# Fitting an antibody to a winged helix-turn-helix domain

How does an antibody grip a surface where acidic side chains sit among aromatic and aliphatic ones? Charged groups need partners to make up for the water they lose, while nonpolar groups need a close fit. That is the problem at this site on a winged helix-turn-helix domain-containing protein from Halobacteria. All structures and outcomes here come from a structural model: plausible predictions, untested by experiment.

The target: MSRKPARWMCTLDERILEHLSEDPWSTPKYMSRAIKLTASRGRVEERCLMLSQVGLIAPIFNDSNMYEITGEGEEYLDGELDAENRPRPSPRARQDR

The starting antibody Fv: VH: EVQLQESGPSLVKPSQTLSLTCSVTGDSITNRAWSWIRKFPGNKLEYMGYISIPGIPQYHPSLKSRISITRDTSKNQHYLQLSSVTTEDTATYYCANTRLDYWGEGTLVTVSA VL: DIVLTQSPATLSVTPGDSVSLSCRASQSVSDYLHWYQQKSHESPRLLIKYISLRESGIPSRFSGSGSGTDFTLSINSVETEDFGMYFCQQRSNFQFTFGGGTKLEIK

Folding the sequences together gives this model.
């Protein structure tokens, strides 16, 4: 099945989701080294925050920098979830709310 | 398609080290995390640990003092070593990817004097 | 450590029956509860991931439900190929835990 990305998503988001589907607990530091697409640790961290806001990945506990993929993230990878028709992430909507 | 095959001795004496190899075909082992699981007589499964995509192992706390999981990317193999075995380590040993959707056939290892 | 308790230990049924297998966690595992089948002389096979998502190729007679600490695998109209062991499994805090299993056998 073809995946159904949202307009806010980029290629790095796909690589992050794919990595977390194969390696159950990983950090932006690990992923920036392991993913074939060149991306800084900070860039990966930014995308993880956005993916987490919309529920495709989750930190293993509050304030953790270690993430795991969720069931919705797996549905997205399988082409069963339409990411465009969901609330968009906000780059500044971190942790306060 | 990813395929996995365990190999190693089927009989190990108490106090020795159990050593198993998992041979992977159909993908590079650097693309996935790899796990070892065992099934005891009586059909009880125990997750033993895994080696991550970057090559860093994580182990079940009850085994941490005697388990080692390693890999050789040039041979596309990963390995289990379990030291100081007893008869309670008799089990069928499986390798799998860490998603646990690809499994090897399993290999029975008997620990007996 | 999280303990997964499966019940019953053995379930004897006739093909065509519908059954439910229980898995209870000692603490919440959120969505990270999965189900495996192991037939005699075969390796375990993933059936259901994340409580209720069927793995590709798994018949629709298998379904999963539950939340928090109580989870159920349902098999609607058991077929002869379904007999074997069923395990629930969770992953949390760097640990993977299997339940003790339920043996589904012919009556």
């Amino acid at each position: 099945m073809s995946r159904k990305p949202a307009r806010w998503m980029c290629t790095l988001d796909e690589r992050i989701l794919e990595h977390l589907s194969e390696d159950p607990w990983s950090t932006p530091k690990y992923m920036s080294r392991a993913i074939k697409l060149t991306a800084s640790r900070g860039r990966v961290e930014e995308r993880c925050l956005m993916l987490s806001q919309v529920g495709l990945i989750a930190p293993i506990f509050n304030d953790s920098n270690m993430y795991e993929i969720t069931g919705e993230g797996e549905e997205y990878l399988d082409g069963e979830l339409d990411a465009e028709n969901r609330p968009r992430p906000s780059p500044r909507a971190r942790q306060d709310r | 398609e990813v395929q996995l095959q365990e190999s190693g001795p089927s009989l190990v004496k108490p106090s020795q080290t159990l050593s198993l190899t998992c041979s992977v075909t159909g993908d590079s082992i650097t693309n996935r995390a790899w796990s070892w699981i065992r099934k005891f007589p009586g059909n009880k499964l125990e997750y033993m640990g895994y080696i991550s995509i970057p090559g860093i192992p994580q182990y079940h706390p009850s085994l941490k003092s005697r388990i080692s999981i390693t890999r050789d990317t040039s041979k596309n193999q990963h390995y289990l070593q379990l030291s100081s075995v007893t008869t309670e380590d008799t089990a069928t040993y499986y390798c799998a990817n860490t998603r646990l959707d690809y499994w090897g056939e399993g290999t029975l290892v008997t620990v007996s004097a | 450590d999280i303990v997964l308790t499966q019940s019953p230990a053995t379930l004897s049924v006739t093909p065509g029956d519908s059954v439910s297998l229980s898995c209870r966690a000692s603490q919440s595992v959120s969505d990270y509860l999965h189900w495996y089948q192991q037939k005699s002389h075969e390796s375990p096979r993933l059936l259901i991931k994340y409580i209720s998502l069927r793995e590709s190729g798994i018949p629709s007679r298998f379904s999963g439900s539950g939340s928090g600490t109580d989870f159920t695998l349902s098999i609607n109209s058991v077929e002869t190929e379904d007999f074997g062991m069923y395990f629930c499994q969770q992953r949390s805090n760097f640990q993977f835990t299997f339940g003790g299993g339920t043996k589904l056998e012919i009556k």

HC and LC mark the antibody's heavy and light chains, and residues without either label belong to the target. Numbering is sequential along each chain. Each variant is built on the incumbent, the best design so far, and compared with it.

## HC R99K and LC L53R

This pair is predicted to bind better. In CDR-H3, HC R99 lies against S21 and E22, hydrogen-bonds to the S21 backbone and forms a salt bridge with E74. Lysine gives up the packing but keeps the bridge and a hydrogen bond to S21.

In CDR-L2, LC L53 rests on G71 and E75. Arginine still lies along E75 and adds salt bridges to E75, D78 and E80. A positive charge plausibly suits this acidic cluster, though the gain belongs to the pair. Both substitutions carry forward.

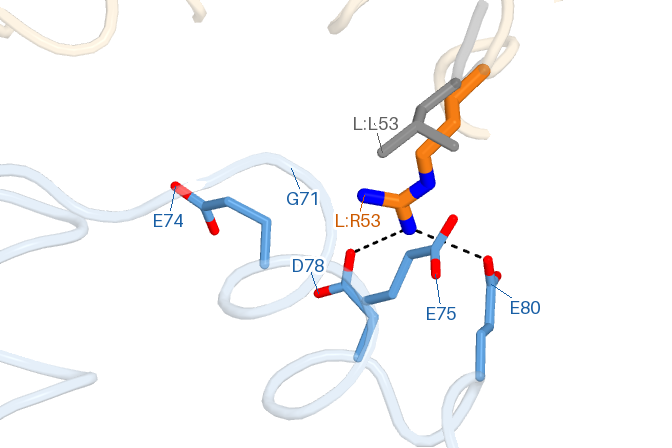
LC L53R beside target G71, E74, E75, D78 and E80, with the old side chain gray, the new one orange and the target blue. Here and below, any dashes link polar atoms that lie close in one sampled model; a bond that most other predictions lack is treated as absent in the text.

## LC S92A and LC F94M

The predicted effect of these CDR-L3 substitutions is positive. LC S92 only grazes W25 and E68, and alanine makes no lasting contact. Methionine covers the same W25, I60 and M66 patch as LC F94, perhaps fitting it better through flexibility. LC Y32 also gains a hydrogen bond to the I69 backbone. Neither substitution can be credited alone, and both join the incumbent.

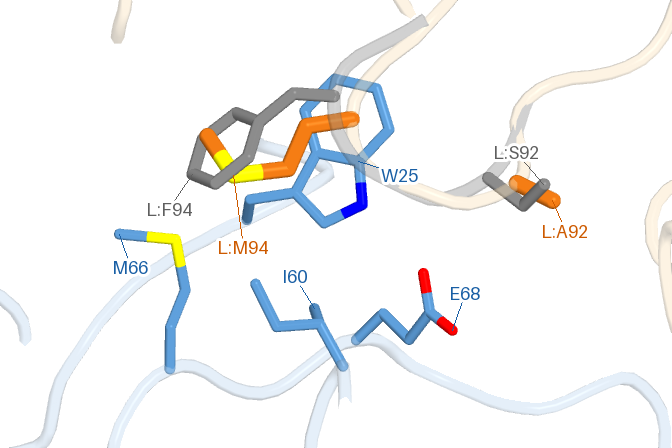
LC F94M and LC S92A with target W25, I60, M66 and E68.

## LC M94G

This variant ranks far lower. Where methionine covers W25, I60 and M66, glycine merely brushes W25 and I60, probably leaving the hydrophobic patch unfilled. LC N93 picks up contact with F61, but the LC Y32 bond to I69 and the LC K49 salt bridge to D78 disappear. Methionine stays.

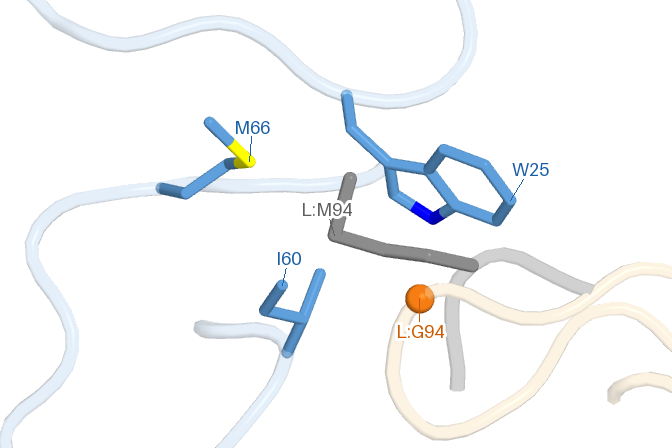
LC M94G with target W25, I60 and M66.

## HC I53S

Serine at this CDR-H2 position is expected to hurt badly. Isoleucine sits against H19, E22 and D23 while its backbone hydrogen-bonds to D23. Serine keeps that bond and adds another to D23, but loses the packing. An extra polar contact apparently cannot replace nonpolar bulk here.

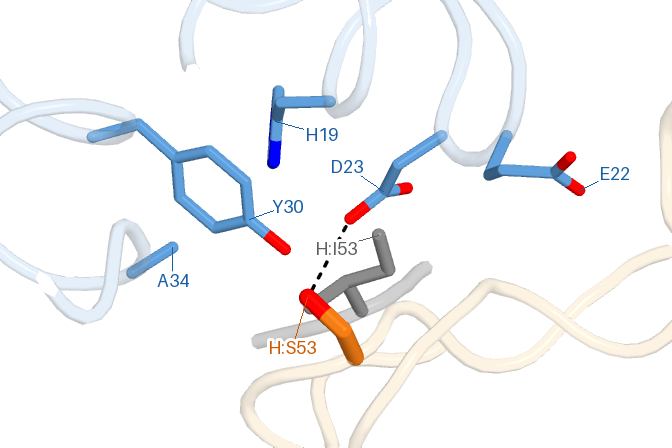
HC I53S among target H19, E22, D23, Y30 and A34.

## HC K99E

The variant is predicted to bind far worse. Lysine bonds to S21 and pairs with E74, whereas with glutamate the model finds no reliable arrangement of the complex. Repulsion is the likely cause, since the substitution would aim a negative charge at an acidic site.

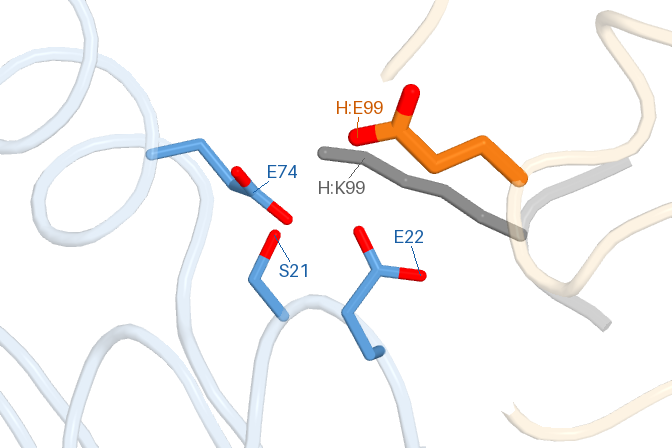
HC K99E, laid onto the earlier design's pose, near target S21, E22 and E74.

## HC Y50N and LC R91P

Together these rank far below the incumbent. HC Y50 in CDR-H2 covers P24 and W25, and LC R91 in CDR-L3 also leans on W25. The variant has no dependable pose. Asparagine removes an aromatic face and proline constrains a loop, so either could be responsible.

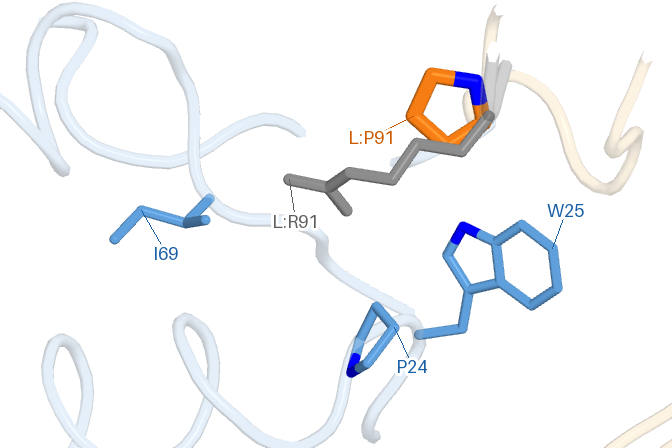
LC R91P near target P24, W25 and I69.

## LC R91N

The predicted effect is strongly negative. Yet asparagine touches W25 just as arginine does, and HC P54 gains contact with Y30, so the contacts do not explain the drop. One possibility is that a small amide covers the tryptophan ring less well than a broad guanidinium group.

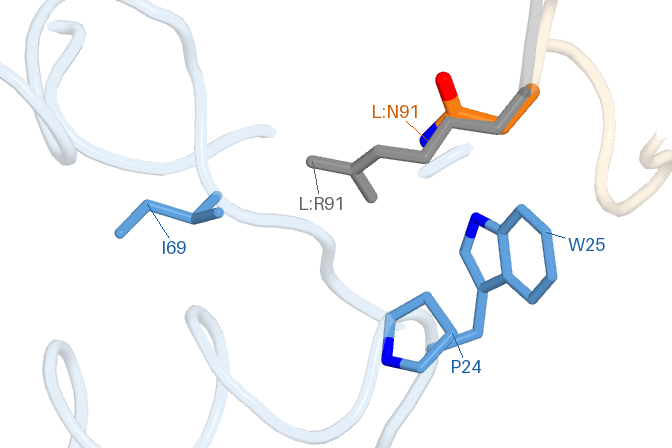
LC R91N with target P24, W25 and I69.

## LC R53Y and LC R91Y

This double substitution is predicted to bind much worse. In the incumbent, LC R53 lies along E75 and pairs with D78, while LC R91 meets W25. With the tyrosines, no convincing complex emerges. Losing positive charge against an acidic target may matter, as may crowding, but the two positions cannot be separated.

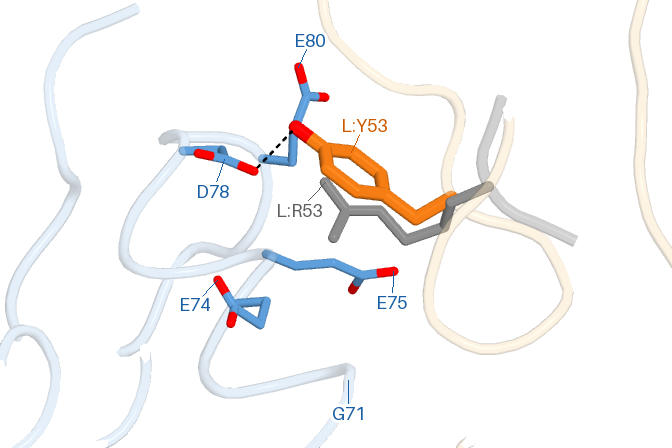
LC R53Y near target G71, E74, E75, D78 and E80.

## LC D31Y

Tyrosine at this CDR-L1 position ranks lower. Aspartate hydrogen-bonds to the backbone of G71, and tyrosine replaces that bond with simple packing on the same residue. The exposed backbone seems to prefer a small polar partner, even a negatively charged one.

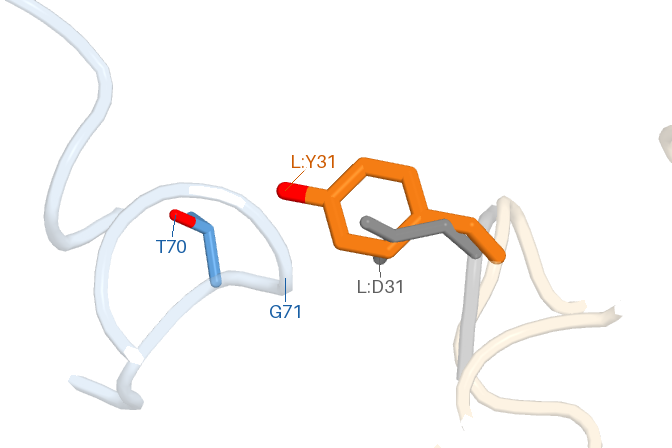
LC D31Y beside target T70 and G71.

## HC P54Y and LC R91A

These are expected to hurt severely. HC P54 in CDR-H2 only skims D23 and Y30, and LC R91 rests on W25. The model cannot place the variant with confidence. Alanine would uncover part of W25 and tyrosine might be too bulky, but neither is tested alone.

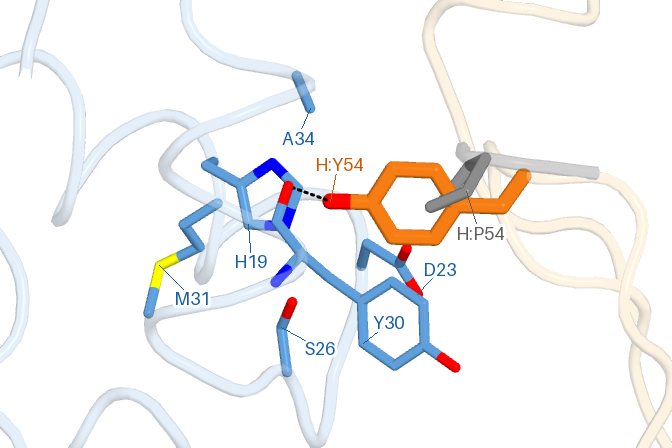
HC P54Y near target H19, D23, Y30 and A34.

## HC I53A and LC Y32N

The pair ranks far lower. Alanine keeps only a faint touch on D23, losing isoleucine's backbone bond and its packing on H19, E22 and D23. In CDR-L1, asparagine preserves the LC Y32 hydrogen bond to E68, but loses the bond to I69 and the packing on E68 and T70.

New contacts from HC S52 to Y30 and HC P54 to A34 do not compensate. Lost packing at either position could account for the result.

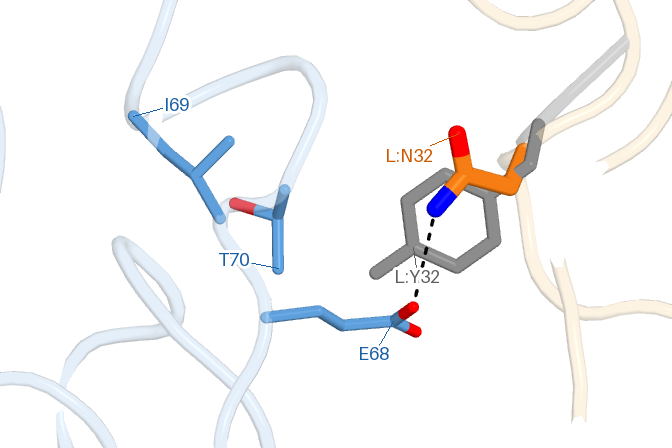
LC Y32N with target E68, I69 and T70.

## HC I53M and LC R91H

This variant ranks about level with the incumbent. Methionine loses H19 but still lies on E22 and D23 and keeps the backbone bond to D23. Histidine, like arginine, contacts W25. Nearby, HC P54 takes over from HC I56 against Y30, and LC Y32 loses its bond to I69.

Both replacements may retain enough surface to do the job, although opposing effects could also cancel. The incumbent stays.

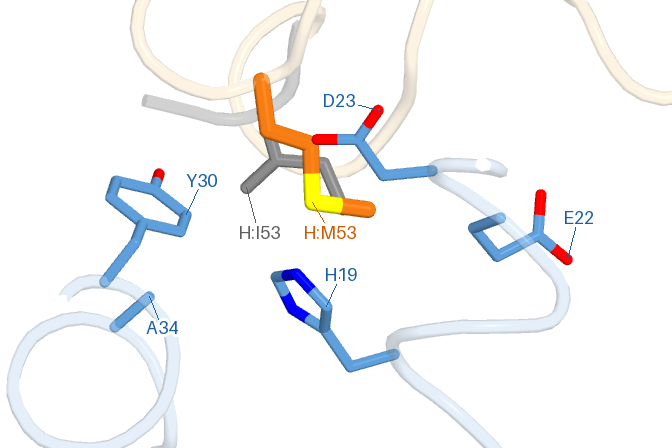
HC I53M among target H19, E22, D23, Y30 and A34.

## HC Y50W and LC F96Y

The predicted effect is negative. HC Y50 and LC F96, in CDR-L3, each contact both P24 and W25. Their larger replacements hold W25 but lose P24, and the LC Y32 bond to I69 goes too. The fit around this target loop seems to depend on ring shape as well as aromatic character.

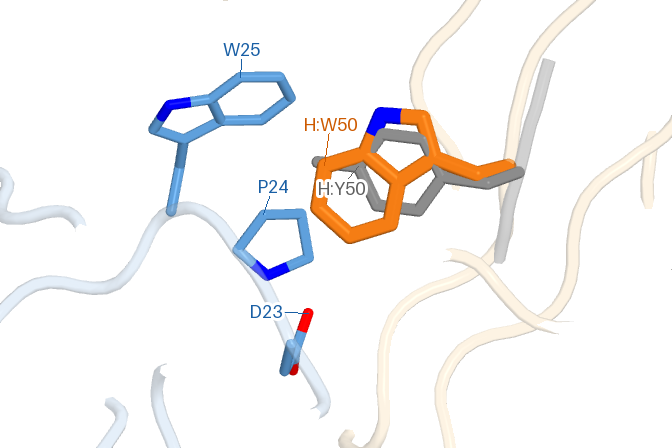
HC Y50W beside target D23, P24 and W25.

## HC A33K and LC Y50L

This combination is predicted to bind far worse. HC A33 in CDR-H1 sits against D23, and LC Y50 in CDR-L2 spreads over T70, G71 and E74. The variant yields no trustworthy pose. Lysine might lack room despite the nearby aspartate, or leucine might be a poor stand-in for a flat ring.

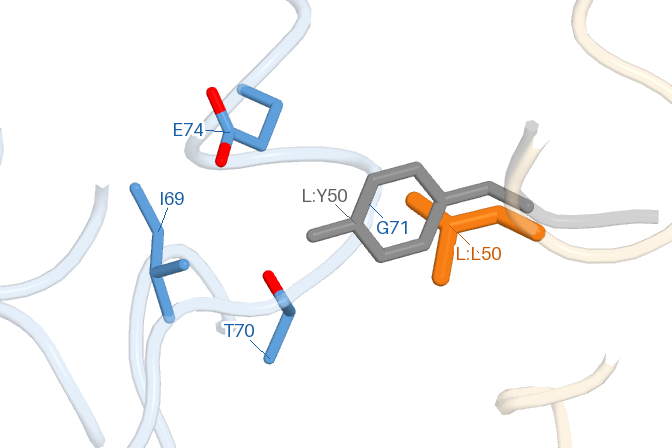
LC Y50L, laid onto the earlier design's pose, near target I69, T70, G71 and E74.

## LC Y50T and LC M94Y

These rank much lower. Threonine scarcely reaches G71 and E74 and loses T70, all of which LC Y50 covers. Tyrosine in place of LC M94 keeps W25 and M66 but misses I60. HC K99 also loses its bond to S21. Coverage shrinks at both substituted sites, so the blame is unclear.

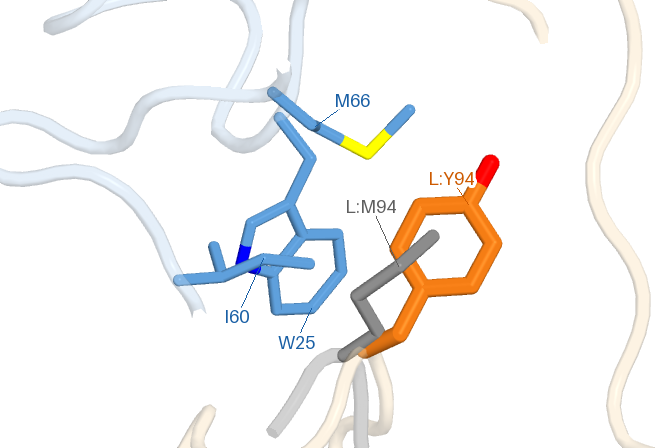
LC M94Y with target W25, I60 and M66.

## LC F96V

Valine is expected to hurt. It retains phenylalanine's contact with W25 but no longer reaches P24. HC Y50 loses P24 as well, and LC Y32 loses its bond to I69. Phenylalanine may therefore help seat the target loop between the two chains.

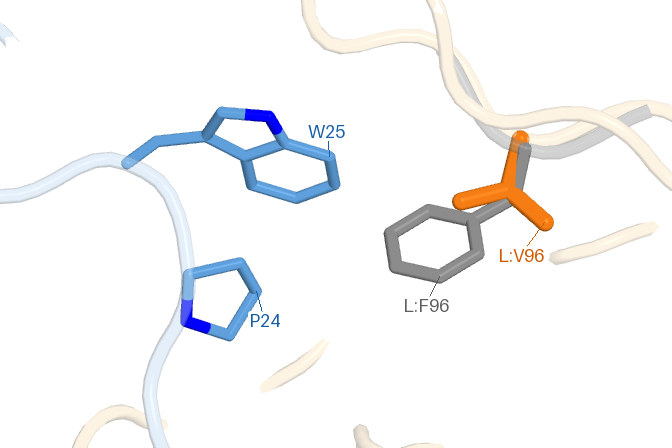
LC F96V beside target P24 and W25.

## LC Y50S

The predicted effect is large and negative. Tyrosine's spread across T70, G71 and E74 dwindles to a light touch on G71. The losses extend to HC Y50 against P24, the HC K99 bond to S21 and the LC D31 bond to G71. This single substitution suggests that the ring, lying over a glycine at a helix's start, steadies the wider interface.

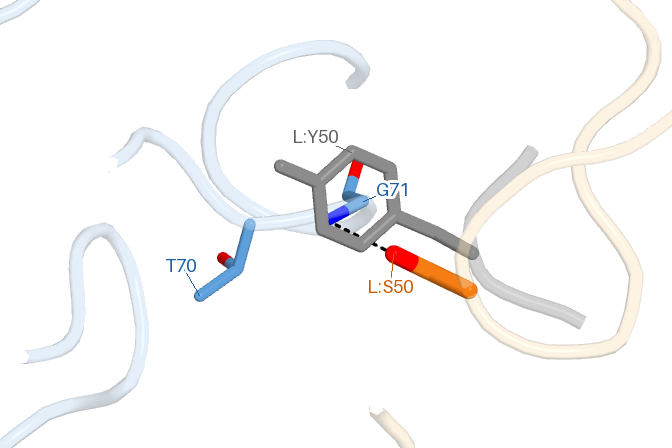
LC Y50S with target T70 and G71, the old binder laid onto the new pose.

## HC P54L

Leucine is predicted to bind better. Where proline hardly meets D23 and Y30, leucine settles against Y30, R33 and A34 and forms a backbone hydrogen bond to Y30. HC S52 and the HC I53 backbone gain bonds to Y30 too. Replacing proline frees a backbone NH and probably lets the loop adjust, while the side chain reaches the target helix. This variant becomes the incumbent.

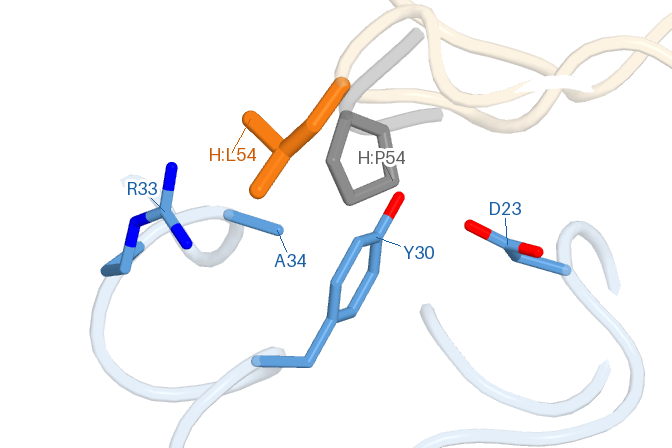
HC P54L with target D23, Y30, R33 and A34.

## The resulting design

The best design carries HC P54L and R99K with LC L53R, S92A and F94M. It ranks far above the start, with a confidently predicted interface.

Its sequence: VH: EVQLQESGPSLVKPSQTLSLTCSVTGDSITNRAWSWIRKFPGNKLEYMGYISILGIPQYHPSLKSRISITRDTSKNQHYLQLSSVTTEDTATYYCANTKLDYWGEGTLVTVSA VL: DIVLTQSPATLSVTPGDSVSLSCRASQSVSDYLHWYQQKSHESPRLLIKYISRRESGIPSRFSGSGSGTDFTLSINSVETEDFGMYFCQQRANMQFTFGGGTKLEIK

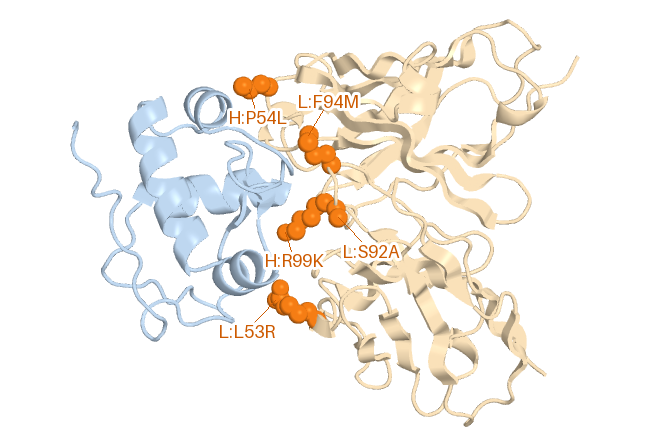
The final complex, with the target pale blue, the binder pale orange and side chains that differ from the start as orange spheres.

## What this target wants

The predictions favor close packing around P24 and W25. HC Y50 and LC F96 supply suitably sized rings, and LC M94 extends the cover to I60 and M66. Arginine is the safest choice at LC 91, though histidine is tolerated alongside HC I53M.

At the acidic edge, they favor positive charge: HC K99 facing E74, and LC R53 facing E75, D78 and E80. HC R32 with E22 and LC K49 with D78 fit that pattern, although neither is varied. Nearby, they favor tyrosine at LC 50 over G71 and aspartate at LC 31, while LC Y32 contributes packing and a hydrogen bond at E68.

In CDR-H2, the model prefers substantial aliphatic side chains, with HC I53 against H19 and D23 and HC L54 against Y30, R33 and A34.

The predictions argue against an acid at HC 99, against shrinking HC 53 or LC 50, 91, 94 or 96, and against enlarging both rings at P24 together. Here, an added hydrogen bond is not expected to make up for lost packing.